Scientist: The target is a flavin reductase from Micromonosporaceae, or possibly one domain of it: MTSQIHVALRPLWLCRACAAPWPCANARLTLLAEYRDSHVALSIYLAGLLYDAVEDLYRLDPHNAPKPAALHERFLGWAAPRAPRPHPTD

The binder is an antibody Fv, numbered sequentially along each chain, which starts as: VH: EVQLVQSGAEVKKPGASVKVSCKASGYTFTDHTMHWVRQAPGQGLEWIGGIIPENGYAFYRRKFQGRVTMTADTSTSTVYMELSSLRSEDTAVYYCARNSDDSLAFEYWGQGTLVTVSS VL: DVQVTQSPSSLSASVGDRVTITCRSSESVDDEDGYTSLSWYLHKPGKAPQLLIYEISNRASGVPDRFSGSGSGTDFTLTISSLQPEDFATYYCQQGDILLYTFGQGTKVEIK

Predicted starting complex, target first:
């Protein structure tokens, strides 16, 4: 039997398949595979979702909503390409 | 290795409150939801509710709504469950449990905390 | 709320026996969304519950091949093909939605 698809349940942004905050580990691997040819397109897609998540989570609980920097790390921090030995550039 | 280590046994009188802790290690604490399950003597497992440590959102079975509060402290990787207005039927072993990496099933469990409510 | 009922409530069996436990949910577990959240647990007194089967039929890590799960809709089965001494325990099925989880009442498997 095939595995369930790891997609977000709004407005809580939990993975429907595993109840982890989305994007869960499975979702991250799936997205990296789907966007292997364009990390820019992945980042743009995730930034749109980040915007939605900031709004949803703030509306749910303004007092305890995650900080935007934490949500940025959650949605985008794993998606940036990283060379094993990054070359310093301007 | 994922580990969930709970606080020690508690003895309480009816009407009091109890707060049980569950300290997580071996994984990124904010990447997973945590749940609480209890078993009263001679009874089956009963899900109480859960909490999303990443944003502090808690959700409870209707039966416990109003008596239970779940919180998370990301600086210590610890979740708490507080149950108030205790009754003798709240005597139970209380477990924390975490979802598996890729399903809704509860793969990781704490060792359990016995809460005894007696006069 | 979802109601989950196991049958039988208890049974007696010998080492080597084939054991079958059934679980019925008041609402379908696997609807149009394709998400399935029916799990089976083993629980011994003084120990934490142990996950055996997730998503109806998948064995959890480290769970022996003698455990298998099957079913669909509202009716599910846990089978132990050849009961071992360490298998005498209480078994629970669990139906889960992302924010609401319900355990069956349990099936106690005792030595005959």
């Amino acid at each position: 039997m095939t595995s369930q698809i790891h997609v977000a349940l709004r407005p809580l942004w939990l993975c429907r398949a595993c109840a982890a905050p989305w994007p869960c580990a499975n979702a991250r691997l799936t997205l990296l595979a789907e966007y292997r040819d364009s990390h820019v397109a992945l980042s743009i897609y995730l930034a749109g979702l980040l915007y939605d998540a900031v709004e949803d989570l703030y509306r749910l609980d303004p007092h305890n909503a995650p900080k935007p920097a934490a949500l940025h790390e959650r949605f985008l921090g794993w998606a940036a390409p990283r060379a094993p030995r990054p070359h310093p550039t301007d | 290795e994922v580990q969930l280590v709970q606080s020690g046994a508690e003895v309480k009188k009816p009407g009091a409150s109890v707060k049980v802790s569950c300290k997580a290690s071996g994984y990124t604490f904010t990447d997973h939801t945590m749940h609480w399950v209890r078993q009263a003597p001679g009874q089956g497992l009963e899900w109480i509710g859960g909490i999303i440590p990443e944003n502090g959102y808690a959700f409870y079975r209707r039966k416990f709504q109003g008596r239970v509060t779940m919180t998370a402290d990301t600086s210590t990787s610890t979740v708490y469950m507080e149950l108030s207005s205790l009754r003798s039927e709240d005597t139970a072993v209380y477990y924390c449990a975490r979802n598996s990496d890729d399903s809704l099933a509860f793969e990781y469990w704490g060792q359990g905390t016995l809460v005894t409510v007696s006069s | 709320d979802v109601q989950v009922t196991q049958s039988p409530s208890s049974l007696s069996a010998s080492v080597g026996d084939r054991v079958t436990i059934t679980c019925r949910s008041s609402e379908s577990v696997d609807d149009e969304d394709g998400y399935t959240s029916l799990s089976w647990y083993l629980h011994k007194p003084g120990k934490a519950p142990q996950l055996l089967i997730y998503e109806i039929s998948n064995r959890a890590s480290g769970v022996p091949d003698r455990f298998s799960g099957s079913g669909s809709g509202t009716d599910f089965t846990l089978t132990i093909s050849s009961l071992q001494p360490e298998d005498f325990a209480t078994y629970y099925c669990q139906q889960g939605d992302i924010l609401l989880y319900t355990f069956g009442q349990g099936t106690k498997v005792e030595i005959k």

Where does it sit?

Colleague: Mostly on loops. Heavy Leu104 and Thr33 hydrogen-bond to the target backbone at Ala17 and Ala19. Heavy Ile52 and Tyr57, with light Ile98 and Leu99, cover a hydrophobic patch of target Leu9, Leu12 and Leu14. CDR-L1 meets the target's N-terminal stretch, and heavy Glu54 forms a salt bridge with target Arg74. These structures are models, and every binding outcome is a prediction drawn from them, not a measurement.

Scientist: What does light p.Ile98Trp do?

Colleague: Predicted affinity falls sharply. This CDR-L3 isoleucine rests against target Leu9, Leu14 and Ala19, and the mutant cannot be placed reliably. The indole is probably too bulky for that space.

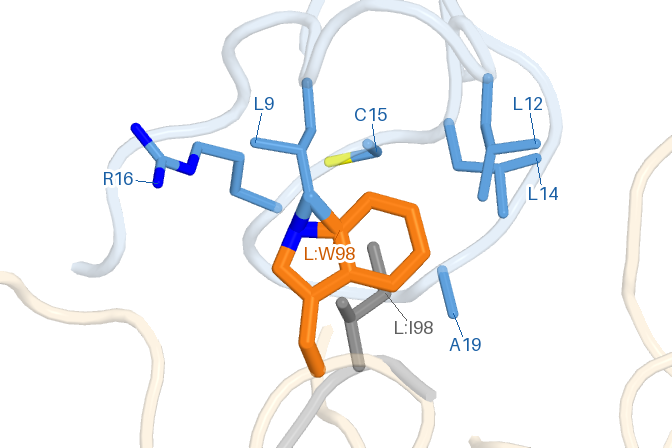
Light p.Ile98Trp, with the old side chain in gray, the new in orange, and target residues including Leu9, Leu14 and Ala19 in blue. These views use one predicted model apiece and draw its polar contacts as dashes; the discussion ignores those that don't recur across predictions.

Scientist: And heavy p.Asp31Leu + p.Ser103Met?

Colleague: The calculation strongly disfavors it. Heavy Asp31 in CDR-H1 grazes target Ala20 and Pro21, and heavy Ser103 in CDR-H3 grazes Ala17 and Cys18. Making both hydrophobic leaves no dependable model of the complex, and either could be responsible.

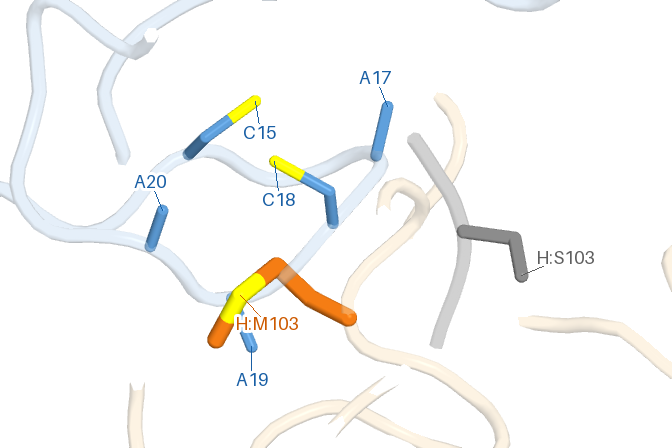
Heavy p.Ser103Met, overlaid on the parent's pose, near target Ala17, Cys18 and Ala19.

Scientist: How about heavy p.Glu54Asp + light p.Tyr35Phe + light p.Thr36Asn?

Colleague: Predicted binding is essentially unchanged, so the parent sequence stays. The shorter acid in CDR-H2 keeps its salt bridge to target Arg74. Light Phe35, lacking a hydroxyl, loses the hydrogen bond to target Ile5 but still meets Gln4 and Arg16. Light Asn36 preserves a backbone hydrogen bond to Gln4.

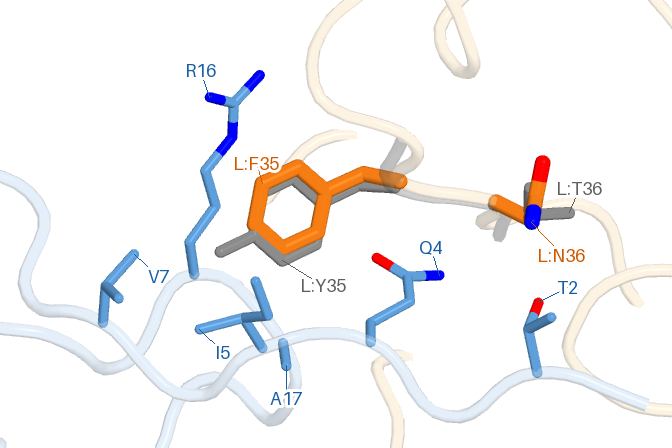
Light p.Tyr35Phe + p.Thr36Asn beside target Gln4, Ile5, Val7 and Arg16.

Scientist: What happens with heavy p.Asp31Ile?

Colleague: It is expected to be a weaker binder. The aspartate only brushes target Ala20 and Pro21, and the mutant's placement is uncertain, so contacts don't explain the loss.

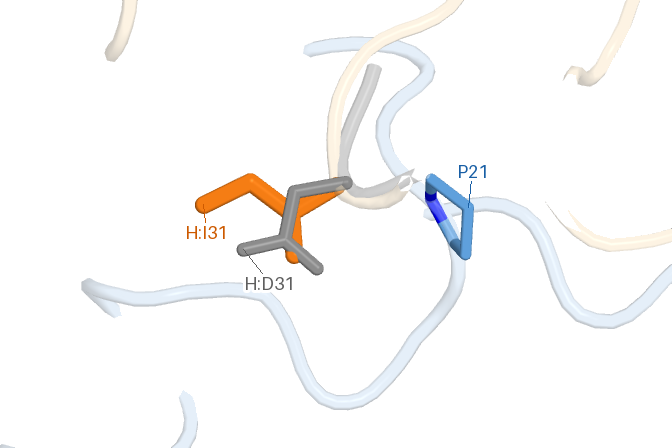
Heavy p.Asp31Ile near target Pro21.

Scientist: And light p.Gly34Ala?

Colleague: Predicted affinity holds about level, and the change is not kept. A backbone hydrogen bond from this CDR-L1 position to target Gln4 fades to a faint contact, suggesting that it contributes little.

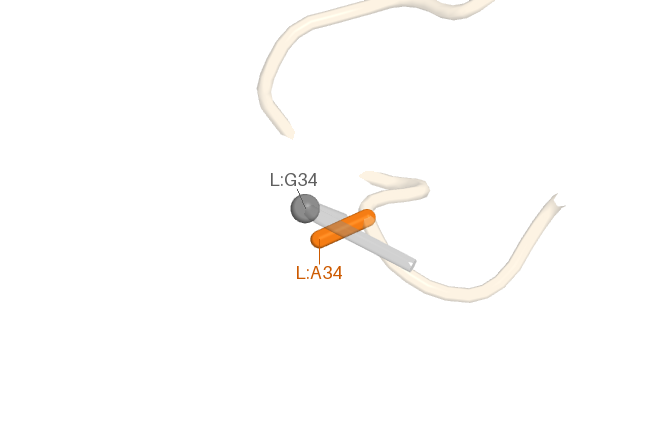
Light p.Gly34Ala, with no target residue close enough to draw.

Scientist: What about light p.Tyr35Asn + p.Tyr101Arg?

Colleague: By the model, it is far less likely to bind. Light Tyr35 lies against target Gln4, Ile5, Arg16 and Ala17, while light Tyr101 in CDR-L3 just reaches Ala19. No trustworthy arrangement emerges for the mutant. Losing aromatic surface or adding a charge could each be costly.

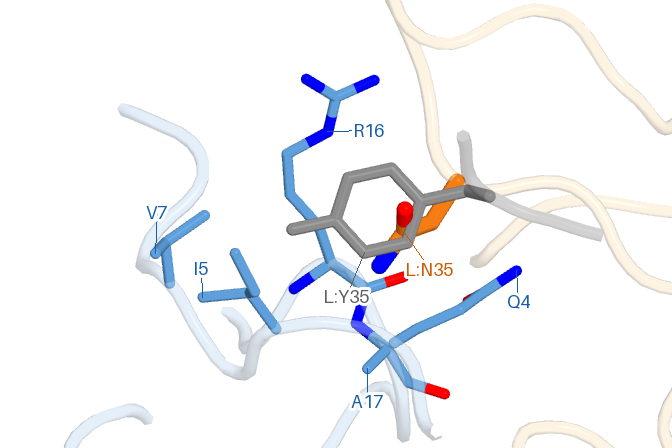
Light p.Tyr35Asn, overlaid on the parent's pose, near target Gln4, Ile5 and Arg16.

Scientist: How does heavy p.Ile52Thr + light p.Ile98Val fare?

Colleague: Predicted affinity rises, and this becomes the parent sequence. Both side chains shrink but remain beta-branched. Heavy Thr52 in CDR-H2 still meets target Leu14, and light Val98 keeps Leu9, Leu14 and Ala19. Light Tyr35 loses its packing against target Ile5, so the contacts offer no clear reason for the gain.

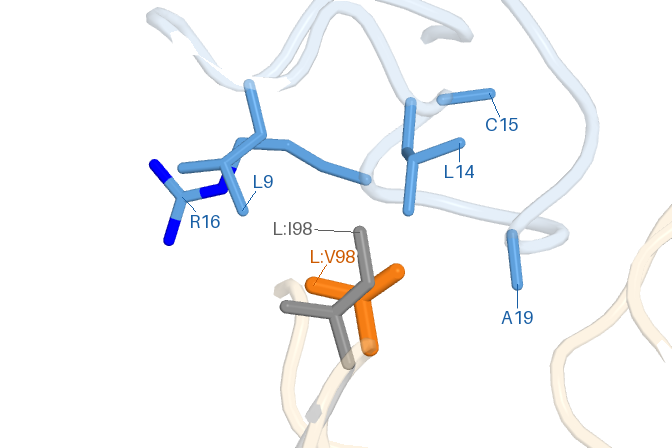
Light p.Ile98Val among target Leu9, Leu14 and Ala19.

Scientist: And heavy p.His32Gly + p.Ser103Val?

Colleague: Predicted binding is greatly reduced. Heavy His32 skims target Pro21, heavy Ser103 skims Ala17 and Cys18, and the mutant has no reliable placement. Glycine might loosen CDR-H1, or valine might crowd CDR-H3.

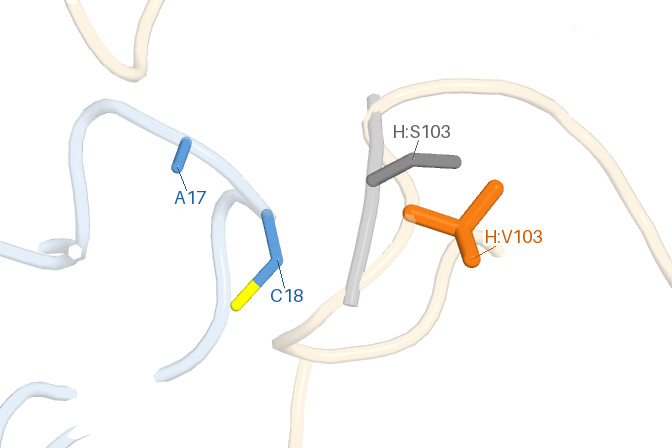
Heavy p.Ser103Val, overlaid on the parent's pose, beside target Ala17 and Cys18.

Scientist: What of heavy p.Asp102Leu + heavy p.Ser103Thr + light p.Val98Ala?

Colleague: A much weaker binder is expected. In the parent, the heavy residues sit loosely by target Ala17 and Cys18, while light Val98 covers Leu9, Leu14 and Ala19. Alanine may underfill that patch, or CDR-H3 may be disturbed, but the mutant's geometry is too uncertain to say.

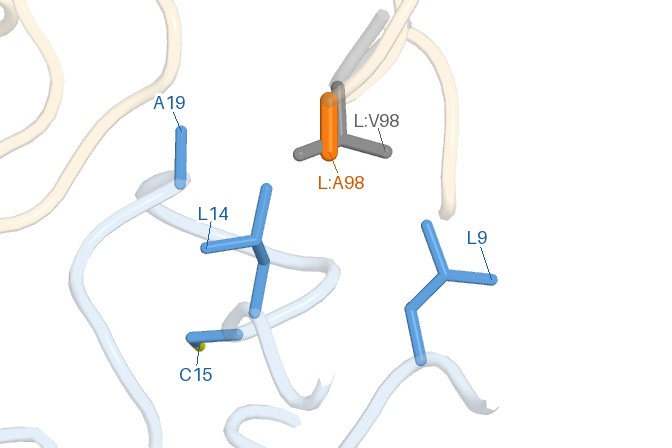
Light p.Val98Ala among target Leu9, Leu14 and Ala19.

Scientist: And heavy p.Asp31Met + light p.Tyr35Phe + light p.Thr36Asn?

Colleague: The calculation favors it, and all three changes carry forward. The long, flexible heavy Met31 reaches target Ala25 and Arg28. Light Tyr35 leans on target Val7 and Arg16 in this parent, whereas Phe35 covers Gln4, Ile5, Arg16 and Ala17. Light position 36 stays marginal to Gln4. The added packing may help, though no single change can take the credit.

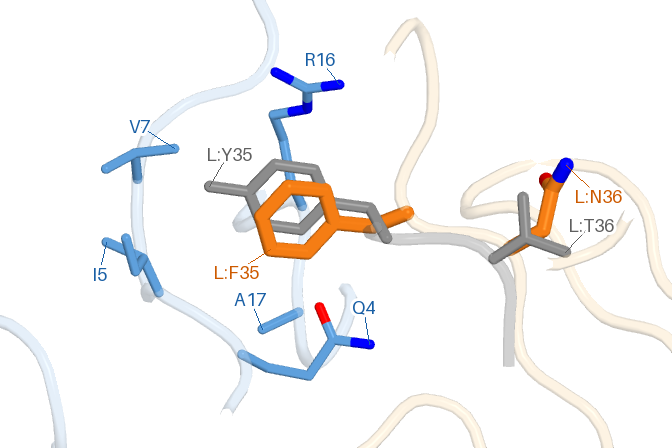
Light p.Tyr35Phe + p.Thr36Asn near target Gln4, Ile5, Arg16 and Ala17.

Scientist: What does light p.Phe35Tyr do alone?

Colleague: Predicted binding is about the same, so phenylalanine stays. Tyrosine hydrogen-bonds to the target's Ile5 backbone but gives up Ala17. The ring seems to matter more than the hydroxyl.

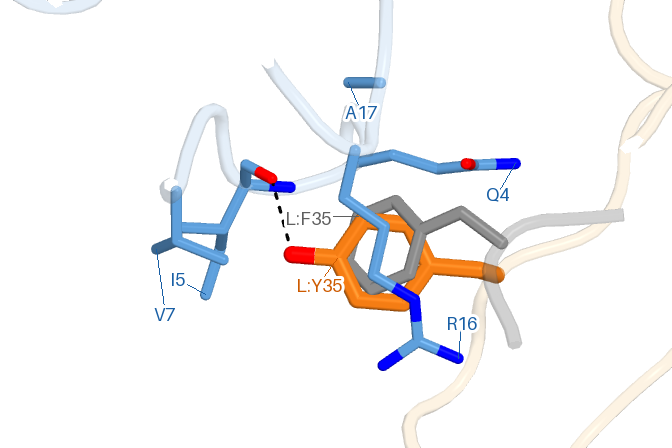
Light p.Phe35Tyr beside target Gln4, Ile5 and Arg16.

Scientist: How about heavy p.Thr52Ala + p.Ser103Phe?

Colleague: Predicted affinity falls steeply. Heavy Ala52 scarcely reaches target Leu14, and heavy Phe103 adds bulk without new packing. Heavy Glu54 also loses its salt bridge to target Arg74, and light Phe35 loses Ala17, which suggests a wider shift in the fit.

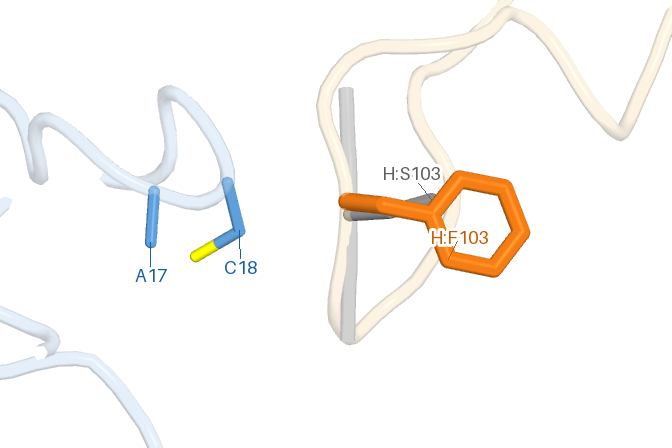
Heavy p.Ser103Phe beside target Ala17 and Cys18.

Scientist: And heavy p.His32Tyr + p.Ser100Gln + p.Asp102Asn?

Colleague: It is strongly disfavored by the calculation. Heavy Asn102 gains a hydrogen bond to target Asn26, but heavy Tyr32 and Gln100 remain peripheral, and light Phe35 loses target Ala17. That hardly explains so large a drop. Perhaps the bigger side chains strain the binder's own loops.

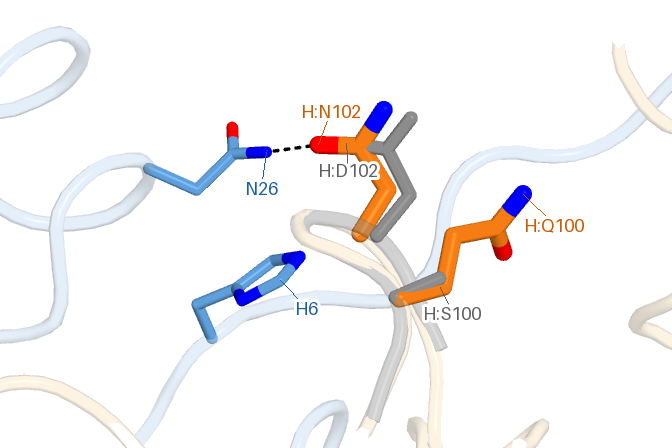
Heavy p.Asp102Asn + p.Ser100Gln with target His6 and Asn26.

Scientist: What happens with heavy p.Asn55Trp?

Colleague: Predicted binding is improved, making this the parent sequence. The CDR-H2 asparagine meets only target Pro66, while tryptophan spreads across Leu57, Asn64, Ala65 and Pro66. Burying that broad ring plausibly outweighs the contacts lost between heavy Met31 and target Ala25, and between light Phe35 and target Ala17.

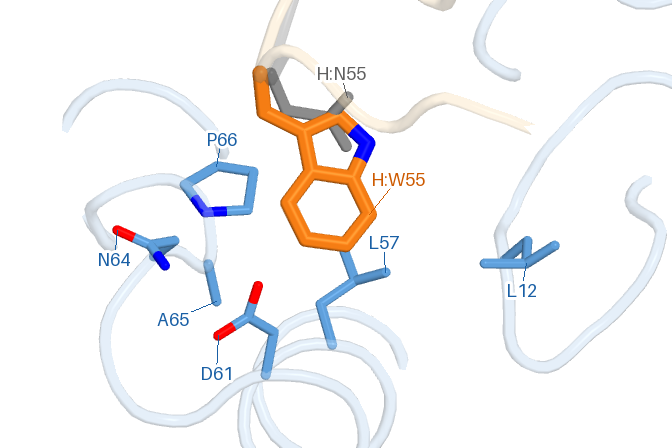
Heavy p.Asn55Trp with target Leu57, Asn64, Ala65 and Pro66.

Scientist: And heavy p.Met31Asp + p.Thr52Ile?

Colleague: By the model, it is more likely to bind, so both starting residues return to the parent sequence. Heavy Asp31 gives up target Arg28, and heavy Ile52 keeps Leu14. Meanwhile heavy Trp55 gains target Leu12, and light Phe35 regains Ala17. Isoleucine may suit the leucine patch better than polar threonine, though its effect is not isolated.

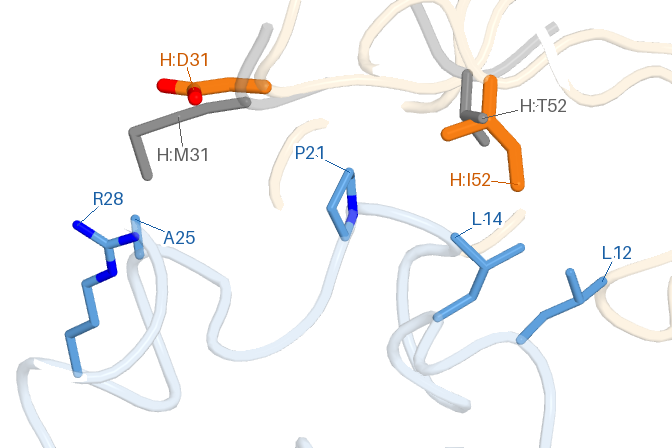
Heavy p.Met31Asp + p.Thr52Ile with target Leu12, Leu14, Pro21 and Arg28.

Scientist: What about heavy p.Thr33Lys + light p.Glu55Leu?

Colleague: Predicted affinity falls, and neither change is kept. Heavy Lys33 touches target Ala19 but lacks threonine's hydrogen bond to its backbone. Light Leu55 in CDR-L2 meets target Gln4, as glutamate does. Light Phe35 trades target Gln4 and Ala17 for Leu9, and heavy Phe59 picks up Leu12. The lost hydrogen bond is one possible cause.

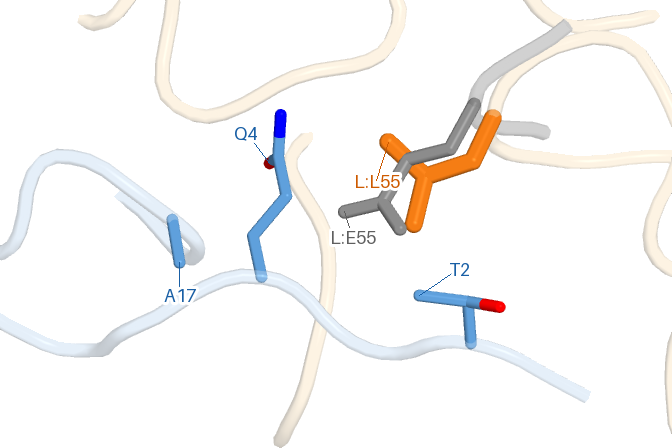
Light p.Glu55Leu near target Thr2, Gln4 and Ala17.

Scientist: Which design comes out best?

Colleague: The one carrying heavy p.Asn55Trp + light p.Tyr35Phe + light p.Thr36Asn + light p.Ile98Val. Its interface is modeled with confidence, and it is expected to be a far stronger binder than the start: VH: EVQLVQSGAEVKKPGASVKVSCKASGYTFTDHTMHWVRQAPGQGLEWIGGIIPEWGYAFYRRKFQGRVTMTADTSTSTVYMELSSLRSEDTAVYYCARNSDDSLAFEYWGQGTLVTVSS VL: DVQVTQSPSSLSASVGDRVTITCRSSESVDDEDGFNSLSWYLHKPGKAPQLLIYEISNRASGVPDRFSGSGSGTDFTLTISSLQPEDFATYYCQQGDVLLYTFGQGTKVEIK

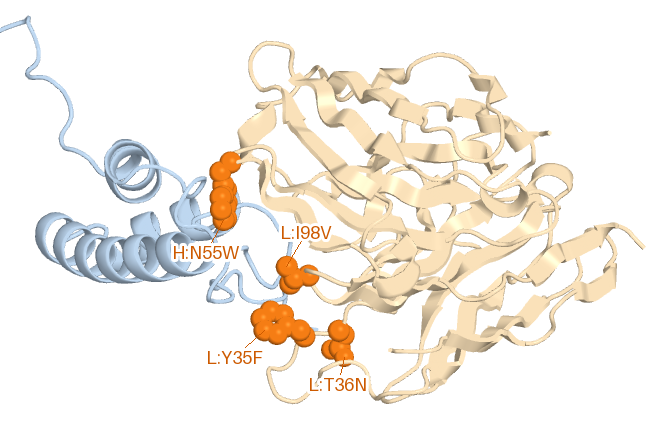
The whole final complex, with the target in pale blue, the binder in pale orange, and side chains that differ from the start as orange spheres.

Scientist: So what does this target want from a binder?

Colleague: The predictions favor hydrophobic cover for target Leu9, Leu12 and Leu14, supplied by heavy Ile52 and Tyr57, light Leu99, and a modest branched side chain at light 98. They favor a large aromatic at heavy 55, reaching toward target Leu57 and Pro66, and either phenylalanine or tyrosine at light 35, against Gln4 and Arg16.

The favored polar contacts run from heavy Thr33 and the heavy Leu104 backbone to the target backbone at Ala19 and Ala17, from an acid at heavy 54 to target Arg74, and from heavy Asp102 to target Asn26.

The predictions argue against tryptophan at light 98 and isoleucine at heavy 31. Every mutant that replaces heavy His32, Asp102 or Ser103 also fares much worse, though always alongside other changes. The cautious reading is to keep those residues, and not to assume that a light contact leaves room for a larger side chain.